Point mutations in a nanobody designed against a Pseudomonas GFA family protein

Target, a GFA family protein from Pseudomonas (possibly a single domain): MTEVYQGSCLCTAIRYELLTTPKAVTHCHCAQCRKGHGAAFASYASVPRSALRILNGAEYITQYSSSESVLREFCARCGSTLFWSRSQGEFTDWVSIALGTLD

Starting binder, a 121-residue nanobody (VHH): QVQLVESGGGLVQAGGSLRLSCTASGYISSILDTAWYRQAPGKERELVAAILSDGTTYYADSVKGRFTISRDNTKNTVSLQMDSLKPEDTAVYYCNANTRRGPRYRYGNFWGQGTQVTVSS

Structure prediction before any mutation:
């Protein structure tokens, strides 16, 4: 059976699905992740960008460039951190999912 | 603004075939990541099939071997060939498209109005 992973932001305005199993679970303790999540660390797993589908609320996905090559995305309505990705360099075809937003 | 139009739904006997089409129109600045979803009465909408940006296809287990998704980027059309239809395939089928312009993303998400597929036993 092929498994589809669903997720959402806190206010549920943004809903998404992952068409592949997220890989490479990472717990990042760096300062940007701590400040960006307001937490002692951030937990992520990655999928190919093409495997991430937005089902609702695309207009609420707000992007913050935390460096020349790093994009952090969150819900404009409730502030939930959703996605992390690279805008240039290696691995631009992957997106990391904030694990706490998976349902 | 992208508009999606589904066609090809209808009534068919069990064991029959239908071909659904989803045509995108309006302003399209990139290749669409397109999928078919369905919603039967009293159930949540579920993924049926998807075609990823790199051409990879994805099928729900319940339709594997019976349904085939294909894309014609020159016509902005995605089709779902549905063979060996069963009564449990009865649902409203929706086309969904995600638009992307590259790694620095501005997401677009569009749904069609849906087309009814009814499979009689």
């Amino acid at each position: 059976m092929t498994e589809v992973y669903q997720g959402s932001c806190l206010c549920t305005a943004i809903r998404y699905e992952l068409l592949t199993t997220p890989k490479a679970v990472t717990h990042c303790h760096c300062a940007q992740c701590r400040k960006g999540h307001g937490a002692a660390f951030a937990s992520y797993a990655s999928v190919p960008r093409s495997a991430l589908r937005i089902l609702n609320g695309a207009e609420y996905i707000t992007q913050y460039s935390s460096s020349e090559s790093v994009l952090r995305e969150f819900c404009a309505r409730c502030g939930s951190t959703l996605f992390w990705s690279r805008s240039q360099g290696e691995f631009t075809d992957w997106v990391s999912i904030a694990l706490g937003t998976l349902d | 603004q992208v508009q999606l139009v589904e066609s090809g739904g209808g009534l068919v006997q069990a064991g029959g075939s239908l071909r659904l089409s989803c045509t995108a129109s309006g302003y399209i600045s990139s290749i669409l990541d397109t999928a078919w979803y369905r919603q039967a009465p009293g159930k949540e909408r579920e993924l049926v099939a998807a075609i990823l940006s790199d051409g990879t296809t994805y099928y729900a287990d319940s339709v594997k071997g019976r349904f085939t998704i294909s894309r014609d980027n020159t016509k902005n059309t995605v089709s779902l060939q549905m063979d060996s239809l069963k009564p449990e395939d009865t649902a409203v089928y929706y086309c969904n498209a995600n638009t992307r312009r590259g790694p620095r993303y501005r997401y677009g998400n569009f749904w069609g109005q849906g087309t009814q597929v009814t499979v009689s036993s």

The site centred on the target strand carrying Arg53, Ile54 and Leu55, flanked by a helix bearing Ser50 and a nonpolar patch at Val4 and Leu19. All structures and binding outcomes were predicted in silico, not measured. Numbering is sequential along each chain rather than by an antibody scheme. Mutations refer to the binder, and each mutant was compared with the baseline, the best design up to that point.

The first mutant combined D33S in CDR1 with Y58W in CDR2. Asp33 had made a backbone hydrogen bond to target Arg53, and Tyr58 had rested on target Val4 and Leu19. The mutant was predicted to bind better and became the baseline. Ser33 added another hydrogen bond to Arg53, while the larger Trp58 also reached target Thr2. Either could have been responsible.

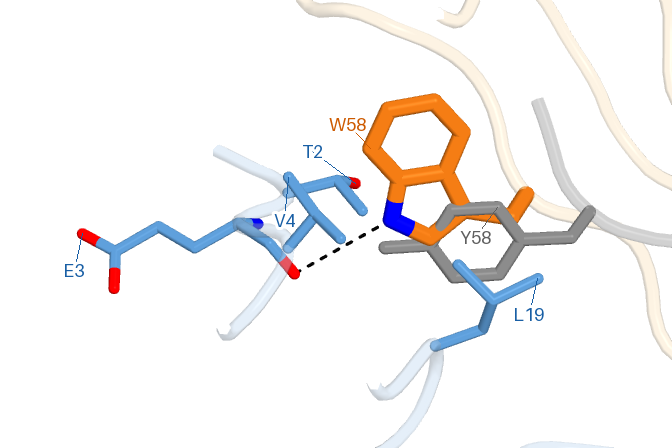
Y58W beside target Thr2, Glu3, Val4 and Leu19, with the old side chain gray, the new one orange and target residues blue. In every panel, a dashed line is a polar contact in that particular model; the discussion ignores those that don't recur across predictions.

L52M replaced a CDR2 leucine lying against target Ser50 and Ala51. Its predicted affinity rose above the baseline, and it was carried forward. Met52 kept both contacts and extended to target Leu19 and Thr20, while binder Ala50 also met Leu19. A longer, flexible side chain probably bridged the helix and the nonpolar patch.

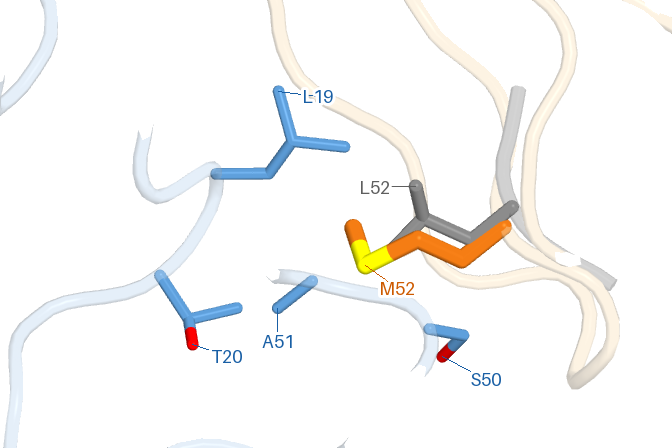
L52M with target Leu19, Thr20, Ser50 and Ala51.

A35F enlarged a CDR1 alanine that only grazed target Arg53. The model expected binding to fall sharply, and the mutation was dropped. No reliable pose emerged, possibly because a phenyl ring had no room beside the arginine.

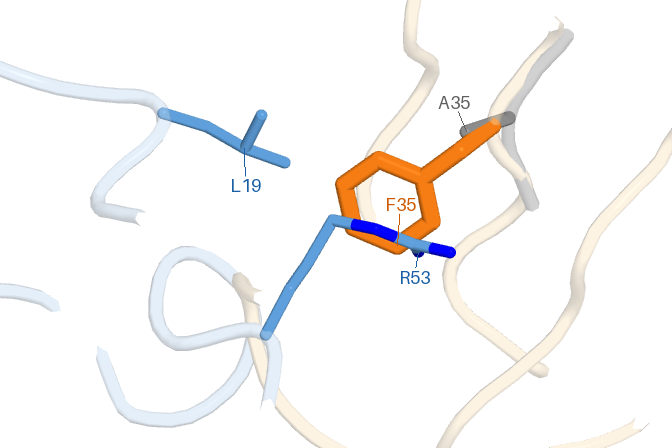
A35F overlaid on the baseline pose, with target Leu19 and Arg53.

L32M altered a CDR1 leucine touching target Ser50. The mutant was predicted to perform on a par with the baseline, which was retained. Met32 also reached target Arg49, but binder Arg106 lost its hold on target Glu59, so gains and losses may have cancelled.

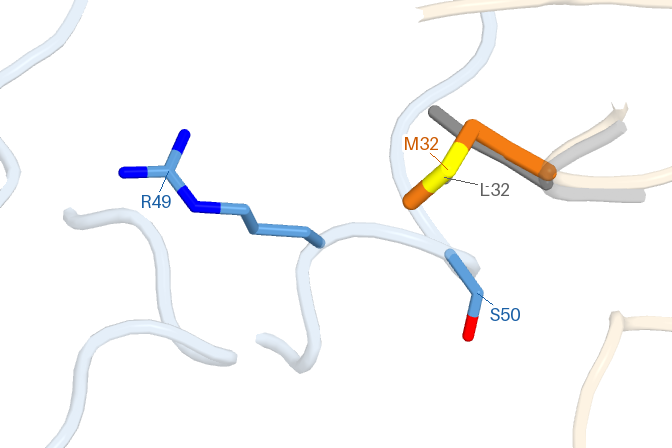
L32M with target Arg49 and Ser50.

S33D and M52T came together. Ser33 had hydrogen-bonded to target Arg53, and Met52 had spanned target Leu19, Thr20, Ser50 and Ala51. Modelled association deteriorated, and neither was kept. Asp33 retained only the backbone bond, despite a charge complementary to arginine, and the short Thr52 touched only Ser50. Both losses could have contributed.

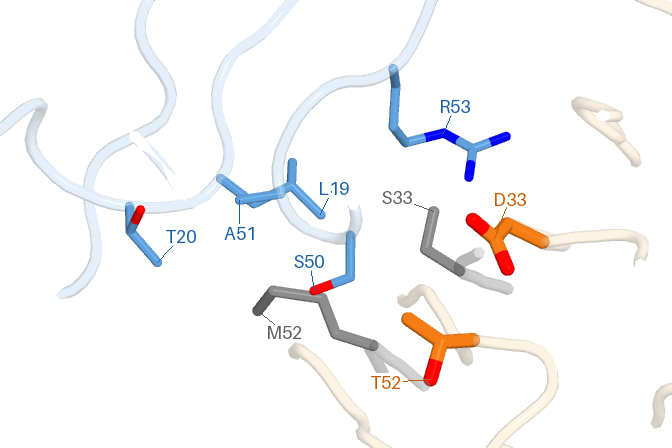
M52T and S33D with target Leu19, Thr20, Ser50, Ala51 and Arg53.

M52F put an aromatic ring in place of the same bridging methionine. The mutant was predicted to bind more loosely and was set aside. Phe52 gained target Arg53 but missed Thr20, and binder Leu32 and Ala50 lost their contacts. The rigid ring may have shifted the surrounding fit.

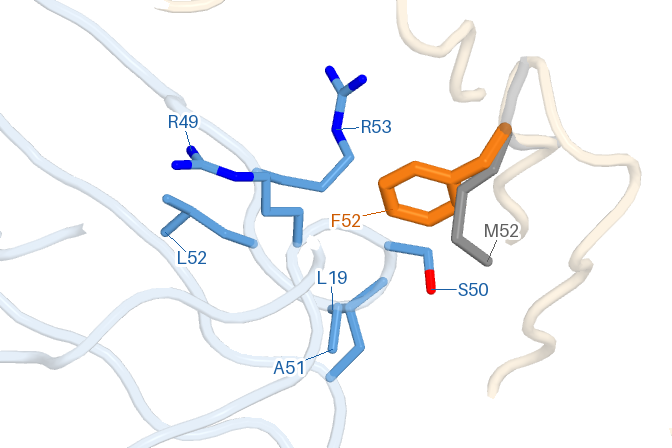
M52F with target Leu19 and Arg49 through Arg53, the baseline binder overlaid on the mutant pose.

M52I tested a branched side chain in that span from target Leu19 to Ala51. It was predicted to bind worse, so methionine stayed. Ile52 touched only Ser50 and Ala51, as leucine had, although binder Ser53 gained a hydrogen bond to Ser50. Reach and flexibility evidently mattered beyond hydrophobicity alone.

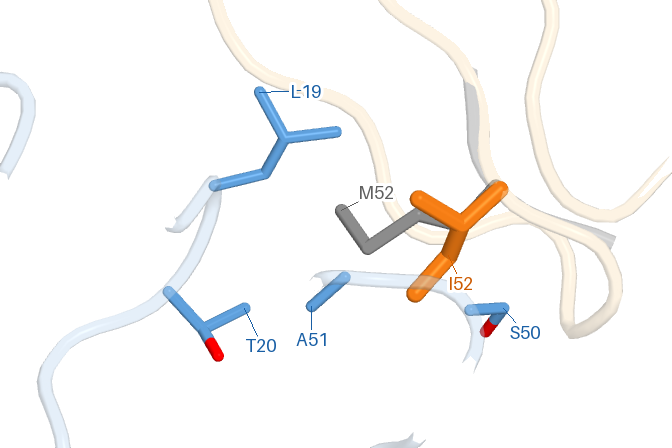
M52I with target Leu19, Thr20, Ser50 and Ala51.

Y107L changed a CDR3 tyrosine nestled against target Leu52, Ile54 and Ile61. Computed affinity sank far below the baseline, and the mutation was discarded. Leu107 retained only Ile54, and contacts loosened as far away as CDR2. The broad ring probably covered this hydrophobic surface in a way leucine could not.

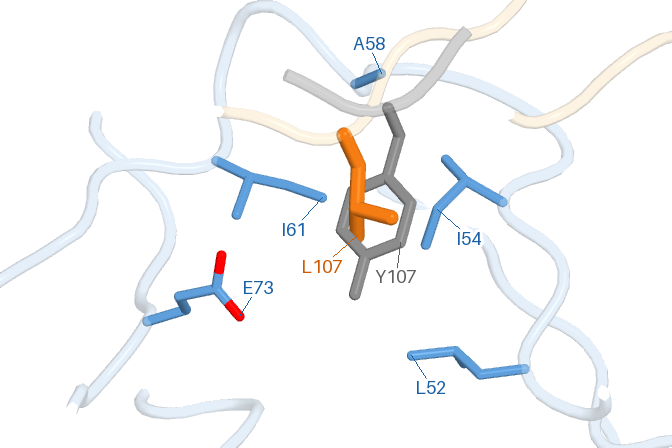
Y107L with target Leu52, Ile54, Ala58, Ile61 and Glu73.

A97P and N109V were paired in CDR3. Ala97 had brushed target Arg53, and Asn109 had hydrogen-bonded to the backbone of target Ile54 and Leu55. The model expected a steep fall in binding, and the baseline stood. The complex could not be placed reliably. Valine lacks asparagine's hydrogen-bonding amide and proline constrains the backbone, so either could have been disruptive.

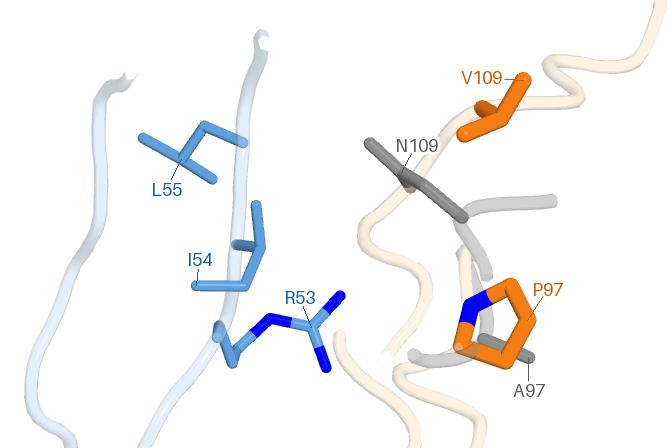
N109V and A97P overlaid on the baseline pose, with target Arg53, Ile54 and Leu55.

R106Y replaced a CDR3 arginine that lay against target Glu59 and hydrogen-bonded to the backbone of Ala58 and Glu59. The mutant performed worse in the prediction and was not kept. Tyr106 only skimmed target Ile61 and Gln63. Arginine's long, hydrogen-donating side chain probably suited the exposed backbone better.

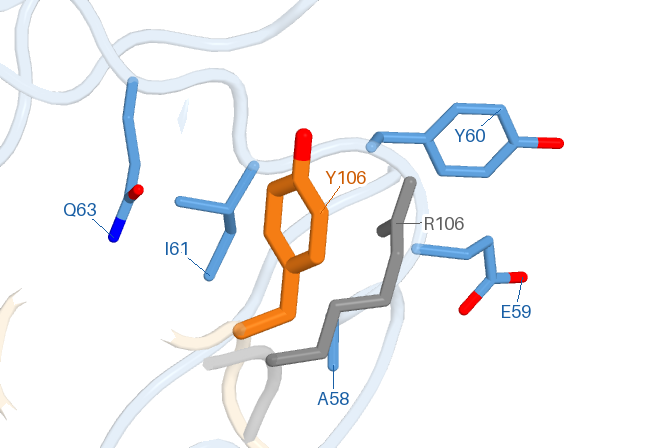
R106Y with target Ala58, Glu59, Tyr60, Ile61 and Gln63.

The next mutant carried A35Q, M52N and W58L. Ala35 had sat at the edge of target Arg53, Met52 had linked Leu19 and Thr20 to the helix, and Trp58 had covered Glu3, Val4 and Leu19. Predicted association deteriorated greatly, and all three were dropped. No dependable pose was found. Crowding at position 35 and reduced nonpolar cover from CDR2 were both plausible causes.

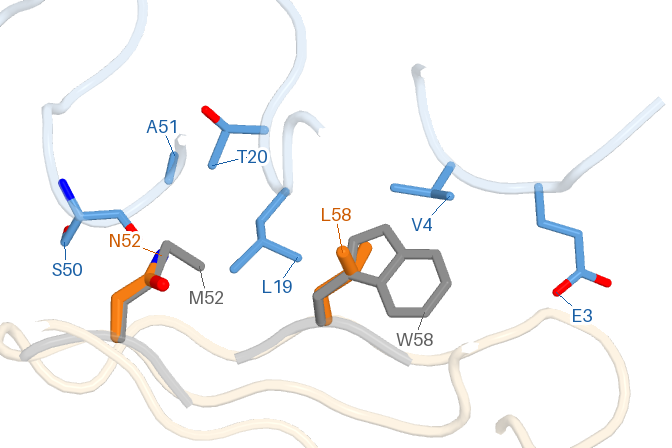
W58L and M52N overlaid on the baseline pose, with target Glu3, Val4, Leu19, Thr20, Ser50 and Ala51.

S33P with R106W changed the serine bonded to target Arg53 and the arginine bonded to the backbone of target Ala58 and Glu59. The mutant was predicted to bind far more loosely and was discarded. Its placement was uncertain. Proline lacks both a hydroxyl and a backbone NH, and tryptophan lacks the guanidinium group, but their effects were not separable.

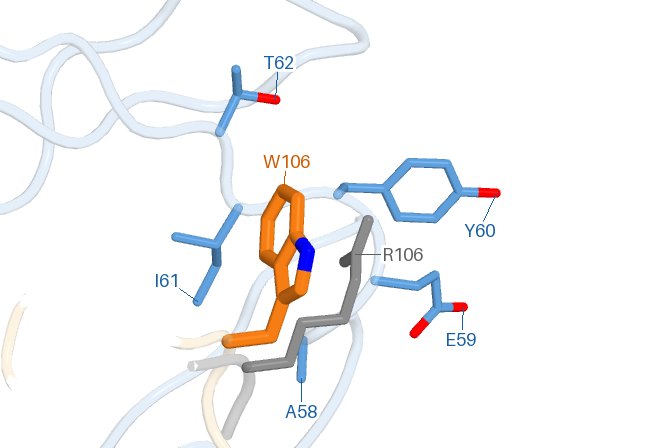
R106W with target Ala58, Glu59, Tyr60, Ile61 and Thr62.

A35Q, Y107I and N109M were then combined. Ala35 had lightly touched target Arg53, Tyr107 had covered Leu52, Ile54 and Ile61, and Asn109 had bonded to the strand backbone. The mutant was predicted to bind far worse, leaving the baseline unchanged. It gave no trustworthy pose. Losing the ring could have sufficed, judging from Y107L, though the other mutations may have contributed.

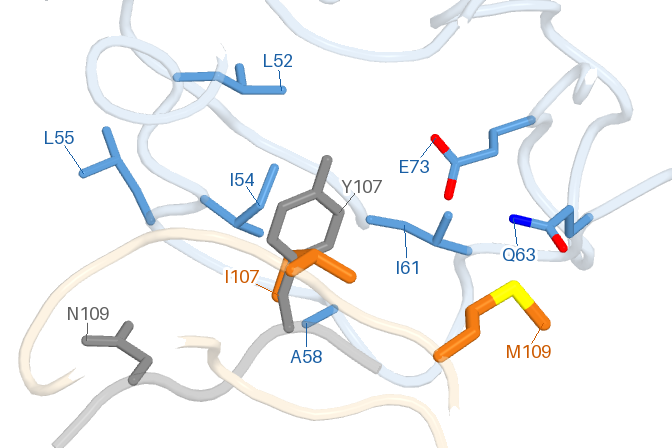
Y107I and N109M with target Leu52, Ile54, Leu55, Ala58, Ile61, Gln63 and Glu73.

Another mutant joined A50F, M52L and P103Y. Binder Ala50 and Met52 had shared target Leu19, while Pro103 in CDR3 had touched target Ser87 and made a backbone hydrogen bond to Gln63. Predicted affinity fell far below the baseline, and none was retained. The model settled on no clear pose. Leu52 had been tolerated earlier, which cast suspicion on the two new rings without singling out either.

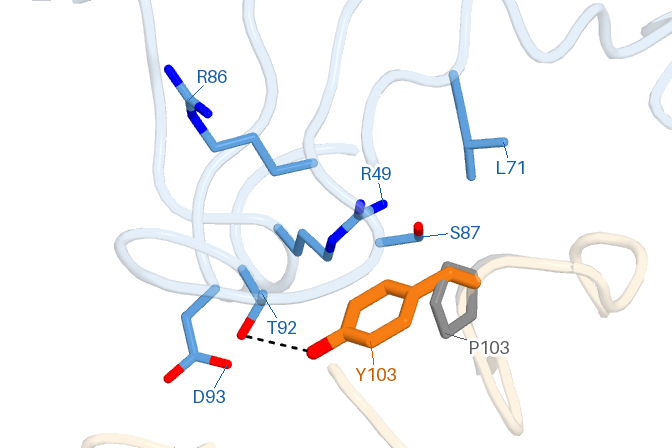
P103Y with target Arg49, Leu71, Arg86, Ser87, Thr92 and Asp93.

L32M was next combined with N96S and R100Y in CDR3. Leu32 had touched target Ser50, and Asn96 had hydrogen-bonded to Arg53. Arg100 had formed a salt bridge with target Glu73 but sat near the like charge of Arg49. The model expected binding to rise, and this mutant became the baseline. Met32 still touched Ser50, Ser96 added a backbone hydrogen bond to Arg53, and Tyr100 lay against Arg49, which also bonded to binder Tyr107. Relief of repulsion may have outweighed the lost salt bridge. L32M alone had made little difference, but the individual contributions here remained unresolved.

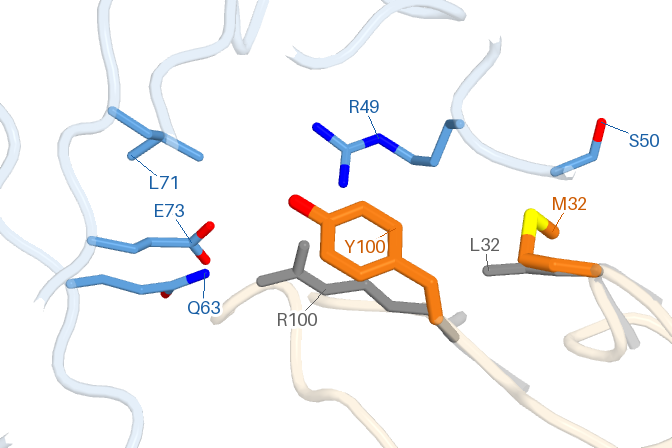
R100Y and L32M with target Arg49, Ser50, Gln63, Leu71 and Glu73.

Y105L and N109L introduced two leucines into CDR3. Tyr105 had contacted target Leu71 and Ser87 and hydrogen-bonded with Gln63 and Ser87, while Asn109 had bonded to the backbone of Ile54 and Leu55. The mutant was predicted to perform worse and was not adopted. Leu105 made no lasting contact, and Leu109 merely leaned on Leu55. Nonpolar side chains probably could not replace the lost hydrogen bonds.

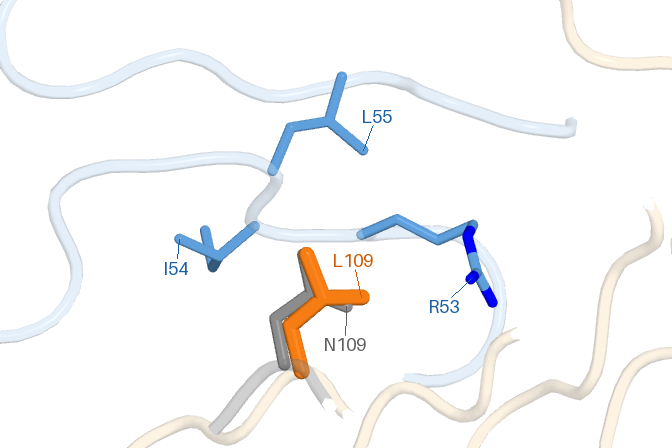
N109L with target Arg53, Ile54 and Leu55.

S53D and D54Y in CDR2 were combined with S96G. Binder Ser53 had grazed target Ser50, Asp54 had made no stable contact, and Ser96 had hydrogen-bonded to target Arg53. Modelled association deteriorated markedly, and the baseline stood. Asp53 gained a hydrogen bond to Ser50, Tyr54 stayed unengaged, and Gly96 kept only the backbone bond. Binder Ala35, Leu47 and Ala50 also lost contacts. The missing serine hydroxyl may have mattered, but the contacts did not pinpoint a cause.

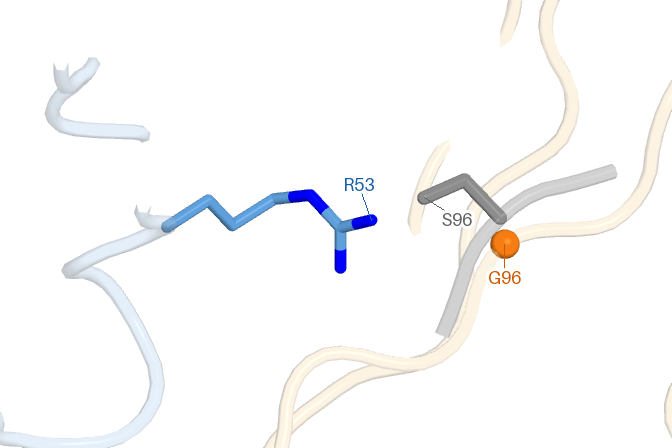
S96G with target Arg53.

The best design overall carried L32M, D33S, L52M, Y58W, N96S and R100Y, and was predicted, with a confidently modelled interface, to bind far better than the start.

Final binder: QVQLVESGGGLVQAGGSLRLSCTASGYISSIMSTAWYRQAPGKERELVAAIMSDGTTWYADSVKGRFTISRDNTKNTVSLQMDSLKPEDTAVYYCSANTYRGPRYRYGNFWGQGTQVTVSS

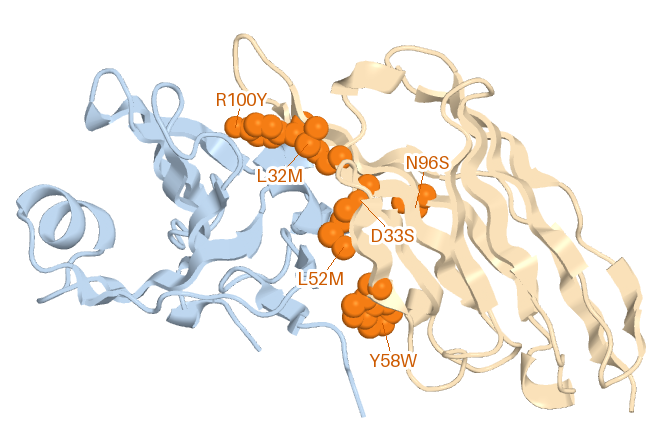
The final complex, with the target pale blue, the binder pale orange and side chains differing from the start as orange spheres.

The predictions favored a binder that surrounded target Arg53 with hydrogen-bonding partners, namely Ser33, Ser96 and framework Tyr37, and left position 35 small. Binder Asn98 and Asn109 secured the adjoining strand backbone. Two nonpolar surfaces called for broad cover, with flexible Met52 and aromatic Trp58 around target Leu19, and Tyr107 over target Leu52, Ile54 and Ile61. The best design also placed neutral Tyr100 beside target Arg49 and Tyr105 against Leu71 and Ser87, and it kept Arg106.

The predictions disfavored bulk at binder position 35, branched or aromatic replacements for Met52, an aliphatic residue at 107 and an aromatic one at 106. Prolines at 33 or 97 and nonpolar replacements for Asn109 also looked best avoided, although these, like the preferences at 33, 58, 96, 100 and 105, were tested only in combination.